A nanobody against a DUF503 protein, round by round

An aspartate on a helix of the DUF503 domain-containing protein from a Chloroflexota bacterium drew hydrogen bonds and a salt bridge from one loop of the starting nanobody. Beside it lay more acidic residues, a largely hydrophobic patch and an arginine. The structures and binding effects described here were all computed, and none was measured.

Target sequence: MFVACLRLTLAMPENESLKGKRAVVHRLRDRVRQRFPVAVAEIESLDDRRLATIGVACVSNNAAHGHAVLMSIRDFVEDLRLDAELRDVETESLQAF

Starting nanobody: QVQLVESGGGLVQAGGTLKLSCAASGSTSSIDFLAWYRQAPGKQRELVASITSRGRPYYADSVKGRFTISKDNAENTLYLRMNSLKPEDTAVYYCKALVFGGGRSYEYWGQGTQVTVSS

The two are predicted to dock like this:
């Protein structure tokens, strides 16, 4: 079993409230979940109104498939019209059992 | 639905060059990810190179620096330019497309084209 992990860091330098941040995070999460076979959650920087750290996980029996899903999500997020800047992208593949 | 047809395979001497093509038809605007895979006799099918919808390429270590993946969106065609070919590059090469939607993955494969590199 392979778990493909993606960590996205979004910056919202002009955002002034946690409510405004939550709207951006919810839109991203919903759009990604509607299209891709993944789990999505905000994982870090929860109290920072100008930064969101989003985790994405994909379970697969094939590491190459997990890679394809994550790379496609990266492009999808870059094409989204969010009031946010994609600042960092990190990937990891974990083999279990 | 997406249909993929590979062409450009053949016999070439070591050090030679080939350019593979994969013509896509059908619902081509929905393709999220394109790749070349290969399968040598007695081996598992392996990823060779891939390209995302924005044109971001990836290469397996064994082909990096020798192979170039590209696509032509106007012609709906994926390419693999293979330089400095080695006998270990001998395989059937397959084109693959991925479409994502509704929380699902949809996979489409071509029939393959044979590449044989003689020593």
């Amino acid at each position: 079993m392979f778990v493909a992990c993606l960590r996205l860091t979004l910056a919202m330098p002009e955002n002034e409230s946690l409510k405004g941040k939550r709207a951006v995070v919810h839109r991203l999460r919903d759009r990604v979940r509607q299209r891709f076979p993944v789990a999505v959650a905000e994982i870090e920087s929860l109290d920072d109104r100008r930064l969101a750290t989003i985790g994405v996980a994909c379970v697969s029996n094939n590491a190459a498939h997990g890679h394809a899903v994550l790379m496609s999500i990266r492009d999808f997020v870059e094409d989204l019209r969010l009031d946010a800047e994609l600042r960092d992208v990190e990937t990891e593949s974990l083999q279990a059992f | 639905q997406v249909q993929l047809v590979e062409s450009g395979g053949g016999l070439v001497q070591a050090g030679g060059t080939l350019k593979l093509s994969c013509a896509a038809s059908g619902s081509t605007s929905s393709i999220d990810f394109l790749a070349w895979y290969r399968q040598a006799p007695g081996k598992q099918r392996e990823l060779v190179a891939s390209i995302t919808s924005r044109g971001r390429p990836y290469y397996a270590d064994s082909v990096k620096g020798r192979f170039t993946i590209s696509k032509d969106n106007a012609e709906n065609t994926l390419y693999l330019r293979m330089n400095s070919l080695k006998p270990e590059d001998t395989a059937v090469y397959y084109c693959k497309a991925l479409v994502f939607g509704g929380g699902r993955s949809y996979e489409y494969w071509g029939q393959g084209t044979q590449v044989t590199v003689s020593s």

Numbering runs sequentially along each chain, without an antibody scheme. That aspartate was the target's D75, held by the nanobody's CDR2. CDR1 reached the target's R35 and A68, while CDR3 ran along Q34 and R35 and packed beside F36. Each round made replacements in the nanobody and was compared with the reference, the best design up to then.

Round one combined D32S and F33L in CDR1, R54P in CDR2 and G102M in CDR3, and was predicted to be very harmful. D32 had formed a salt bridge with the target's R35, F33 had packed on A68, and G102 had bonded to the backbone of Q34. R54 had paired with the target's E78 and D79 and bonded through its backbone to D75. Proline lacks both the charge and a backbone NH, but with no reliable pose for the variant, no single replacement could be blamed.

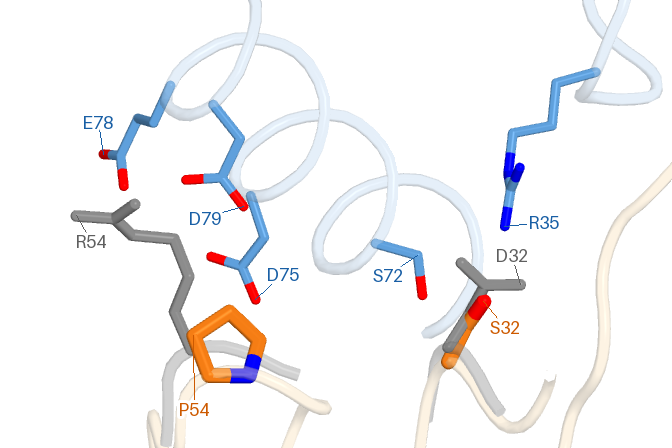
R54P and D32S near the target's R35, D75, E78 and D79, with old side chains gray, new ones orange and target residues blue. Only one of the repeated predictions is pictured each time, with dashes for its possible hydrogen bonds; the description keeps to bonds found in a majority of the models.

Round two tried G102I alone, giving what was expected to be a much weaker binder with no dependable pose. Glycine can take backbone angles that branched isoleucine cannot, so the loop may have needed that freedom to bond with the target's Q34.

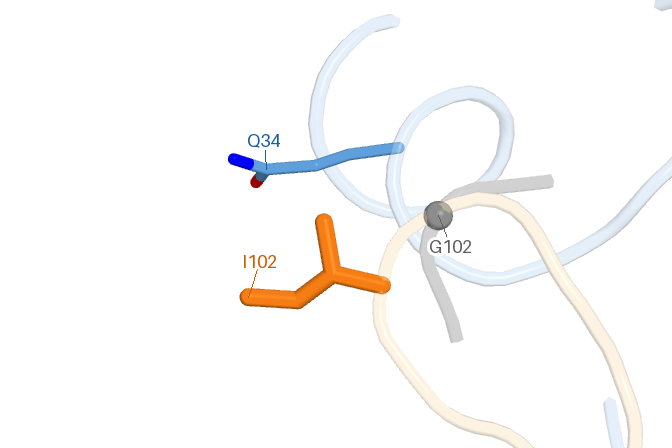
G102I beside the target's Q34.

In round three, G102R and S105Y, both in CDR3, were predicted to do severe harm. The placement on the target became uncertain. The glycine beside Q34 was gone again, and a bulky ring replaced the serine that had hydrogen-bonded to the target's H65. Either could have been responsible.

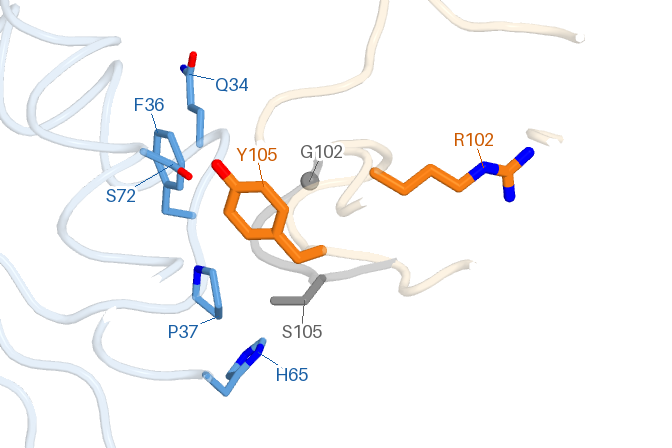
S105Y and G102R laid onto the earlier pose, near the target's Q34, F36, P37 and H65.

D32Y, F33L, R54K and R56S made up round four, and a far weaker binder was expected. No convincing complex emerged. Tyrosine removed the charge facing the target's R35, leucine removed the ring on A68, and serine could not reproduce the salt bridges from CDR2's R56 to D75 and E78. Lysine kept the charge at 54, though its own effect was hidden.

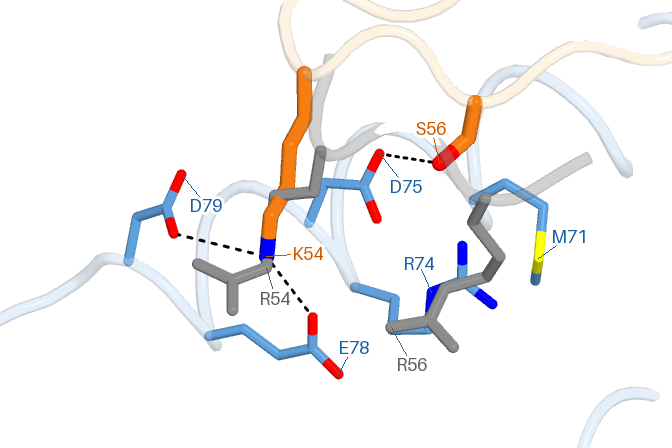
R54K and R56S near the target's R74, D75, E78 and D79.

Round five's lone replacement, D32E, was predicted to be strongly harmful. Glutamate kept the charge that had paired with the target's R35 and added only a methylene, yet the model no longer settled on a pose. This suggested that reach and geometry mattered here as well as charge.

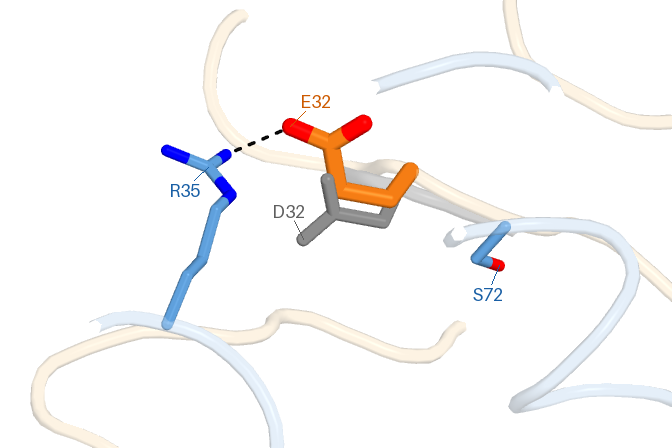
D32E near the target's R35 and S72.

Round six introduced L98Y in CDR3, which was predicted to be helpful and became the reference. Leucine had only grazed the target's H65 and A68, whereas tyrosine packed against both, probably because its larger, flat ring spanned the gap. Elsewhere, the nanobody's F33 gained packing on M71, and its R54 stopped packing on E78.

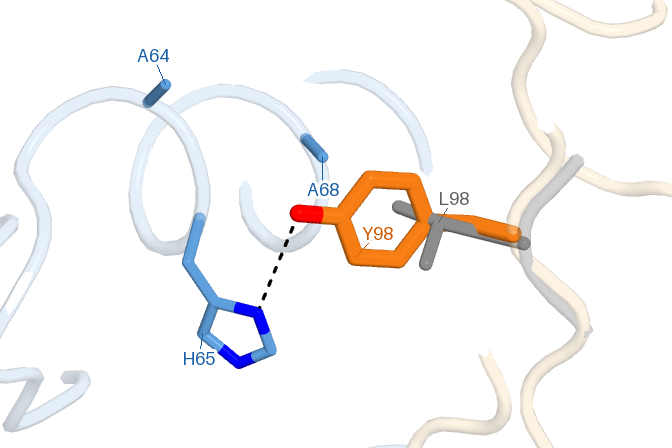
L98Y beside the target's A64, H65 and A68.

Round seven repeated G102I with Y98 in place, and the expectation was again a much weaker binder. The pose that had let glycine bond to the target's Q34 could not be recovered with confidence, so better packing at 98 did not compensate.

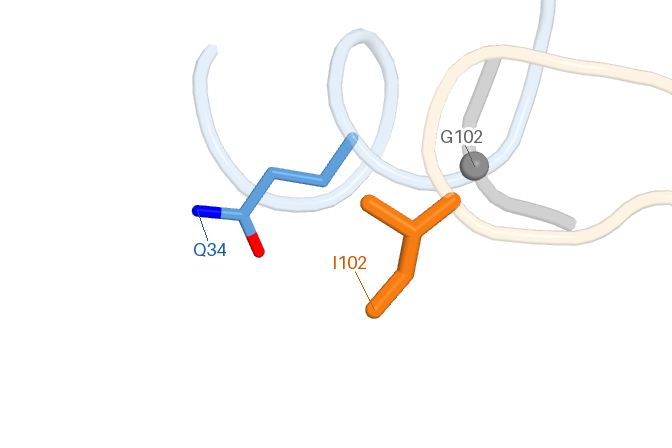
G102I and the target's Q34.

For round eight, F33V and F100D were together predicted to be very harmful, leaving no trustworthy pose. F33 had lain against the target's H67, A68 and M71. In CDR3, F100 had packed on F36, A68, V69 and S72, with a backbone bond to R35. Valine would cover less surface, and aspartate would put a charge in a mostly nonpolar patch, both plausible costs.

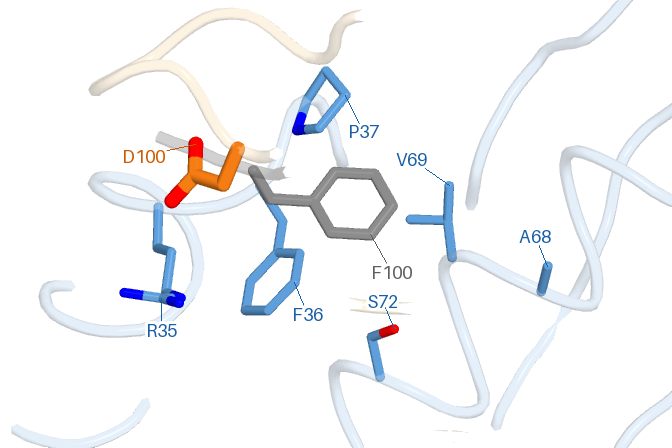
F100D among the target's R35, F36, A68, V69 and S72.

Round nine changed CDR3 with Y98S, F100S, G102N and R104W, and this variant was expected to bind far more weakly. The serines removed the rings covering the target's H65 and F36, and asparagine displaced the glycine at Q34. R104 had merely brushed R35 and P37. Without a credible pose, little could be said about its tryptophan substitute.

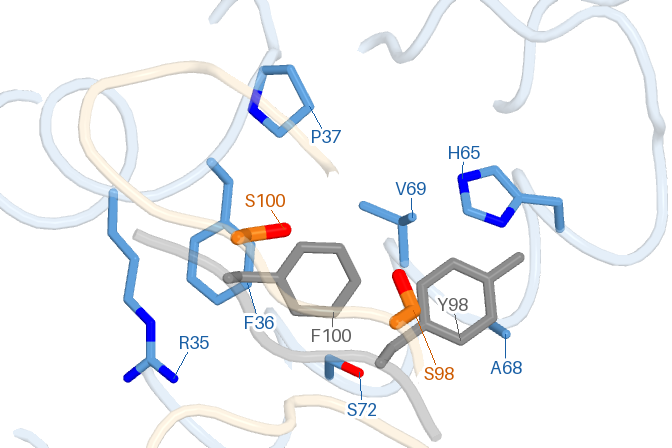
F100S and Y98S near the target's F36, H65, A68, V69 and S72.

S50G, in CDR2, came in round ten and was predicted to be harmless but no improvement, so the reference stayed. Serine's hydrogen bond to the target's H67 disappeared and glycine made no lasting contact, while the nanobody's R56 picked up packing on M71. The bond was apparently dispensable, or its loss was offset.

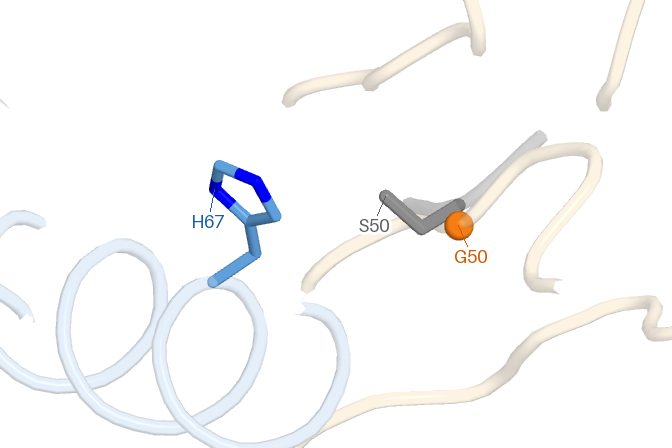
S50G near the target's H67.

Round eleven paired S53R with R54H in CDR2, and the result, expected to be a stronger binder, became the reference. S53 had by then only skimmed the target's D75. R53 bonded to it through the backbone, although its charge sat near the target's positive R35. H54 retained the backbone bond and packing at D75, and traded arginine's salt bridge and packing at D79 for hydrogen bonds to E78 and D79 and packing on E78. A compact hydrogen-bonding ring may have suited this acidic cluster, but the two replacements shared the credit.

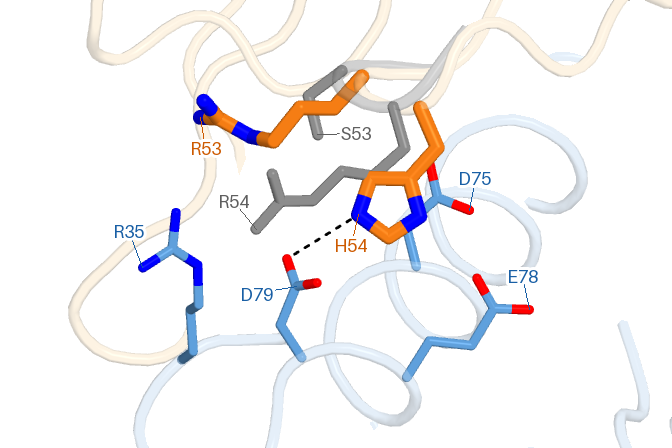
R54H and S53R near the target's R35, D75, E78 and D79.

In round twelve, Y58S in CDR2 and E107D in CDR3 were predicted to be harmful. Tyrosine had packed on the target's H67, which serine hardly reached, and the shorter aspartate lost E107's hydrogen bond to H65. The nanobody's F33 and S50 also lost their contacts with H67. Loosening the hold on both histidines was a likely cause.

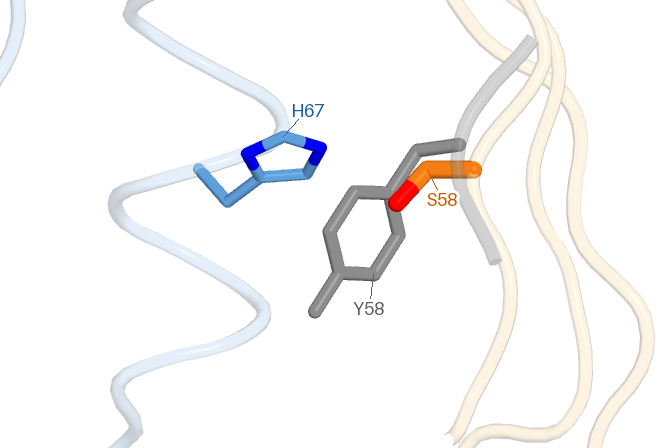
Y58S beside the target's H67.

Round thirteen tested Y98K with F100E, and a much weaker binder was expected. Charged, flexible chains replaced the rings that had packed on the target's H65, A68, F36 and V69, and no firm pose remained. Burying charges on that surface would probably be costly.

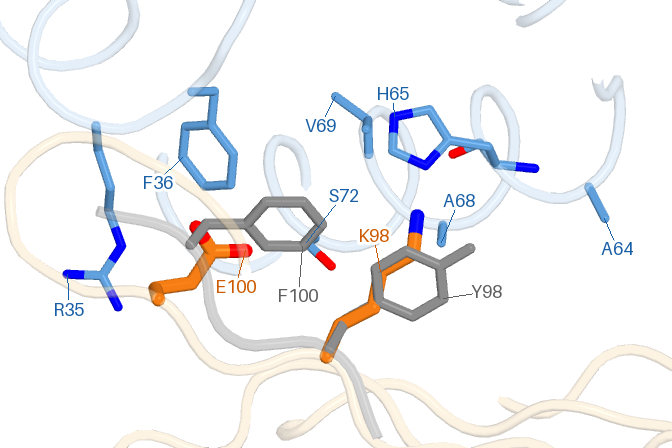
F100E and Y98K laid onto the earlier pose, near the target's F36, H65, A68 and V69.

The prediction for round fourteen, D32Y with Y98F, was one of severe harm, with the complex poorly defined. Phenylalanine kept a ring that might pack on the target's H65 and A68, whereas tyrosine at 32 could not form the salt bridge to R35. Given the D32E result, position 32 was the likelier culprit, though this pair could not clear Y98F.

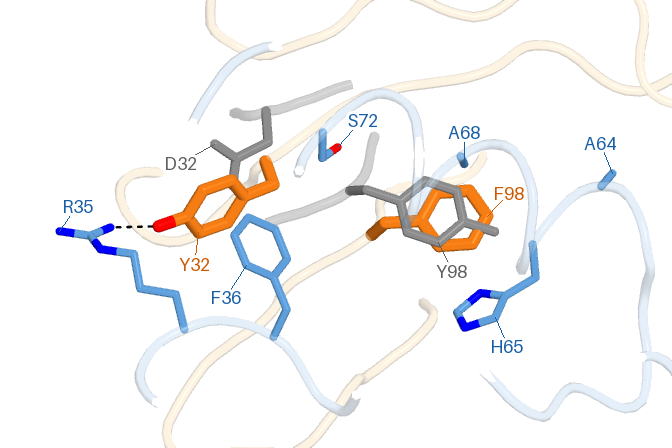
D32Y and Y98F near the target's R35, H65 and A68.

Round fifteen brought together R53S, H54R, Y98I and G102I, which were expected to make a far weaker binder. The first two undid round eleven's replacements at the target's D75, E78 and D79, and the third removed the ring on H65 and A68. G102I, next to Q34, had already unsettled the pose by itself and may have sufficed to do so here.

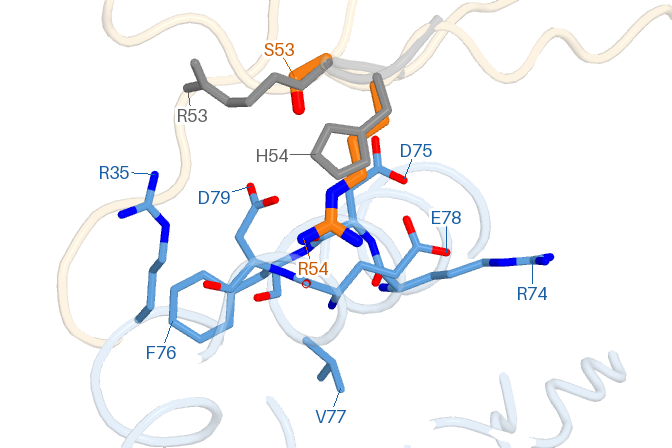
H54R and R53S laid onto the earlier pose, near the target's R35, D75, E78 and D79.

Round sixteen combined T52S and Y58D in CDR2 with G101T and R104E in CDR3, a set that was predicted to be helpful and became the reference. S52 kept threonine's hydrogen bond to the target's D75 but lost its packing on M71. D58 exchanged packing on H67 for a hydrogen bond, which serine had not supplied in round twelve. T101 gave up glycine's backbone bond to R35, and E104, like the arginine before it, made only slight contact there. The nanobody's S105 gained packing on H65, while F33 and S50 lost contact with H67, and L47 with A64. Removing a positive charge near R35 may have helped, but these mixed changes did not clearly explain the gain.

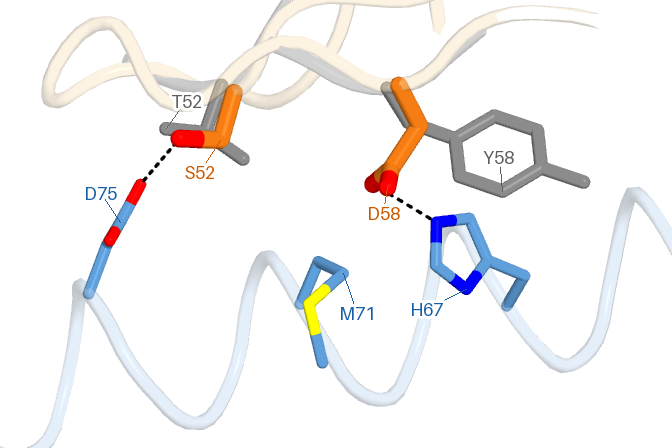
T52S and Y58D near the target's H67, M71 and D75.

That design was the best overall, carrying T52S, S53R, R54H, Y58D, L98Y, G101T and R104E. It had a confidently modelled interface and was expected to be a much stronger binder than the start.

Final nanobody: QVQLVESGGGLVQAGGTLKLSCAASGSTSSIDFLAWYRQAPGKQRELVASISRHGRPDYADSVKGRFTISKDNAENTLYLRMNSLKPEDTAVYYCKAYVFTGGESYEYWGQGTQVTVSS

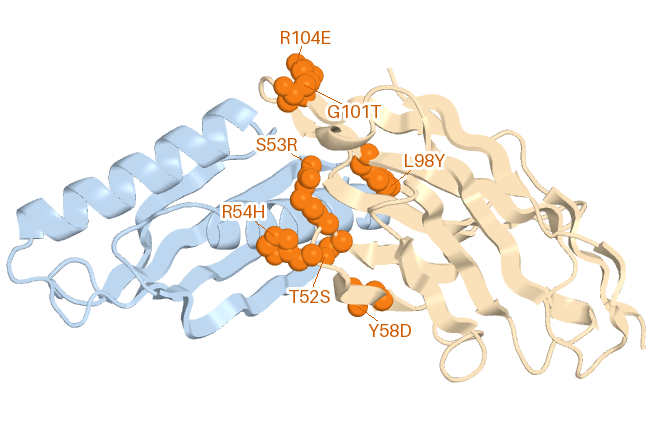
The whole final complex, with the target pale blue, the nanobody pale orange and side chains that differ from the start as orange spheres.

Against this target, the predictions favored aspartate at nanobody position 32 to meet R35, and glycine at 102, where CDR3 followed the target's backbone. They favored tyrosine over leucine at 98, against H65 and A68. Phenylalanines at 33 and 100 covered the hydrophobic surface around A68, although neither was tested alone. Facing the target's D75, E78 and D79, the best design used a small hydroxyl at 52, backbone bonds from 53 and 54, histidine at 54 and arginine at 56, while aspartate at 58 bonded to H67. The predictions argued against even lengthening D32, against giving 102 a side chain, especially isoleucine, and, less directly, against small or charged residues in place of the packing rings at 33, 98 and 100.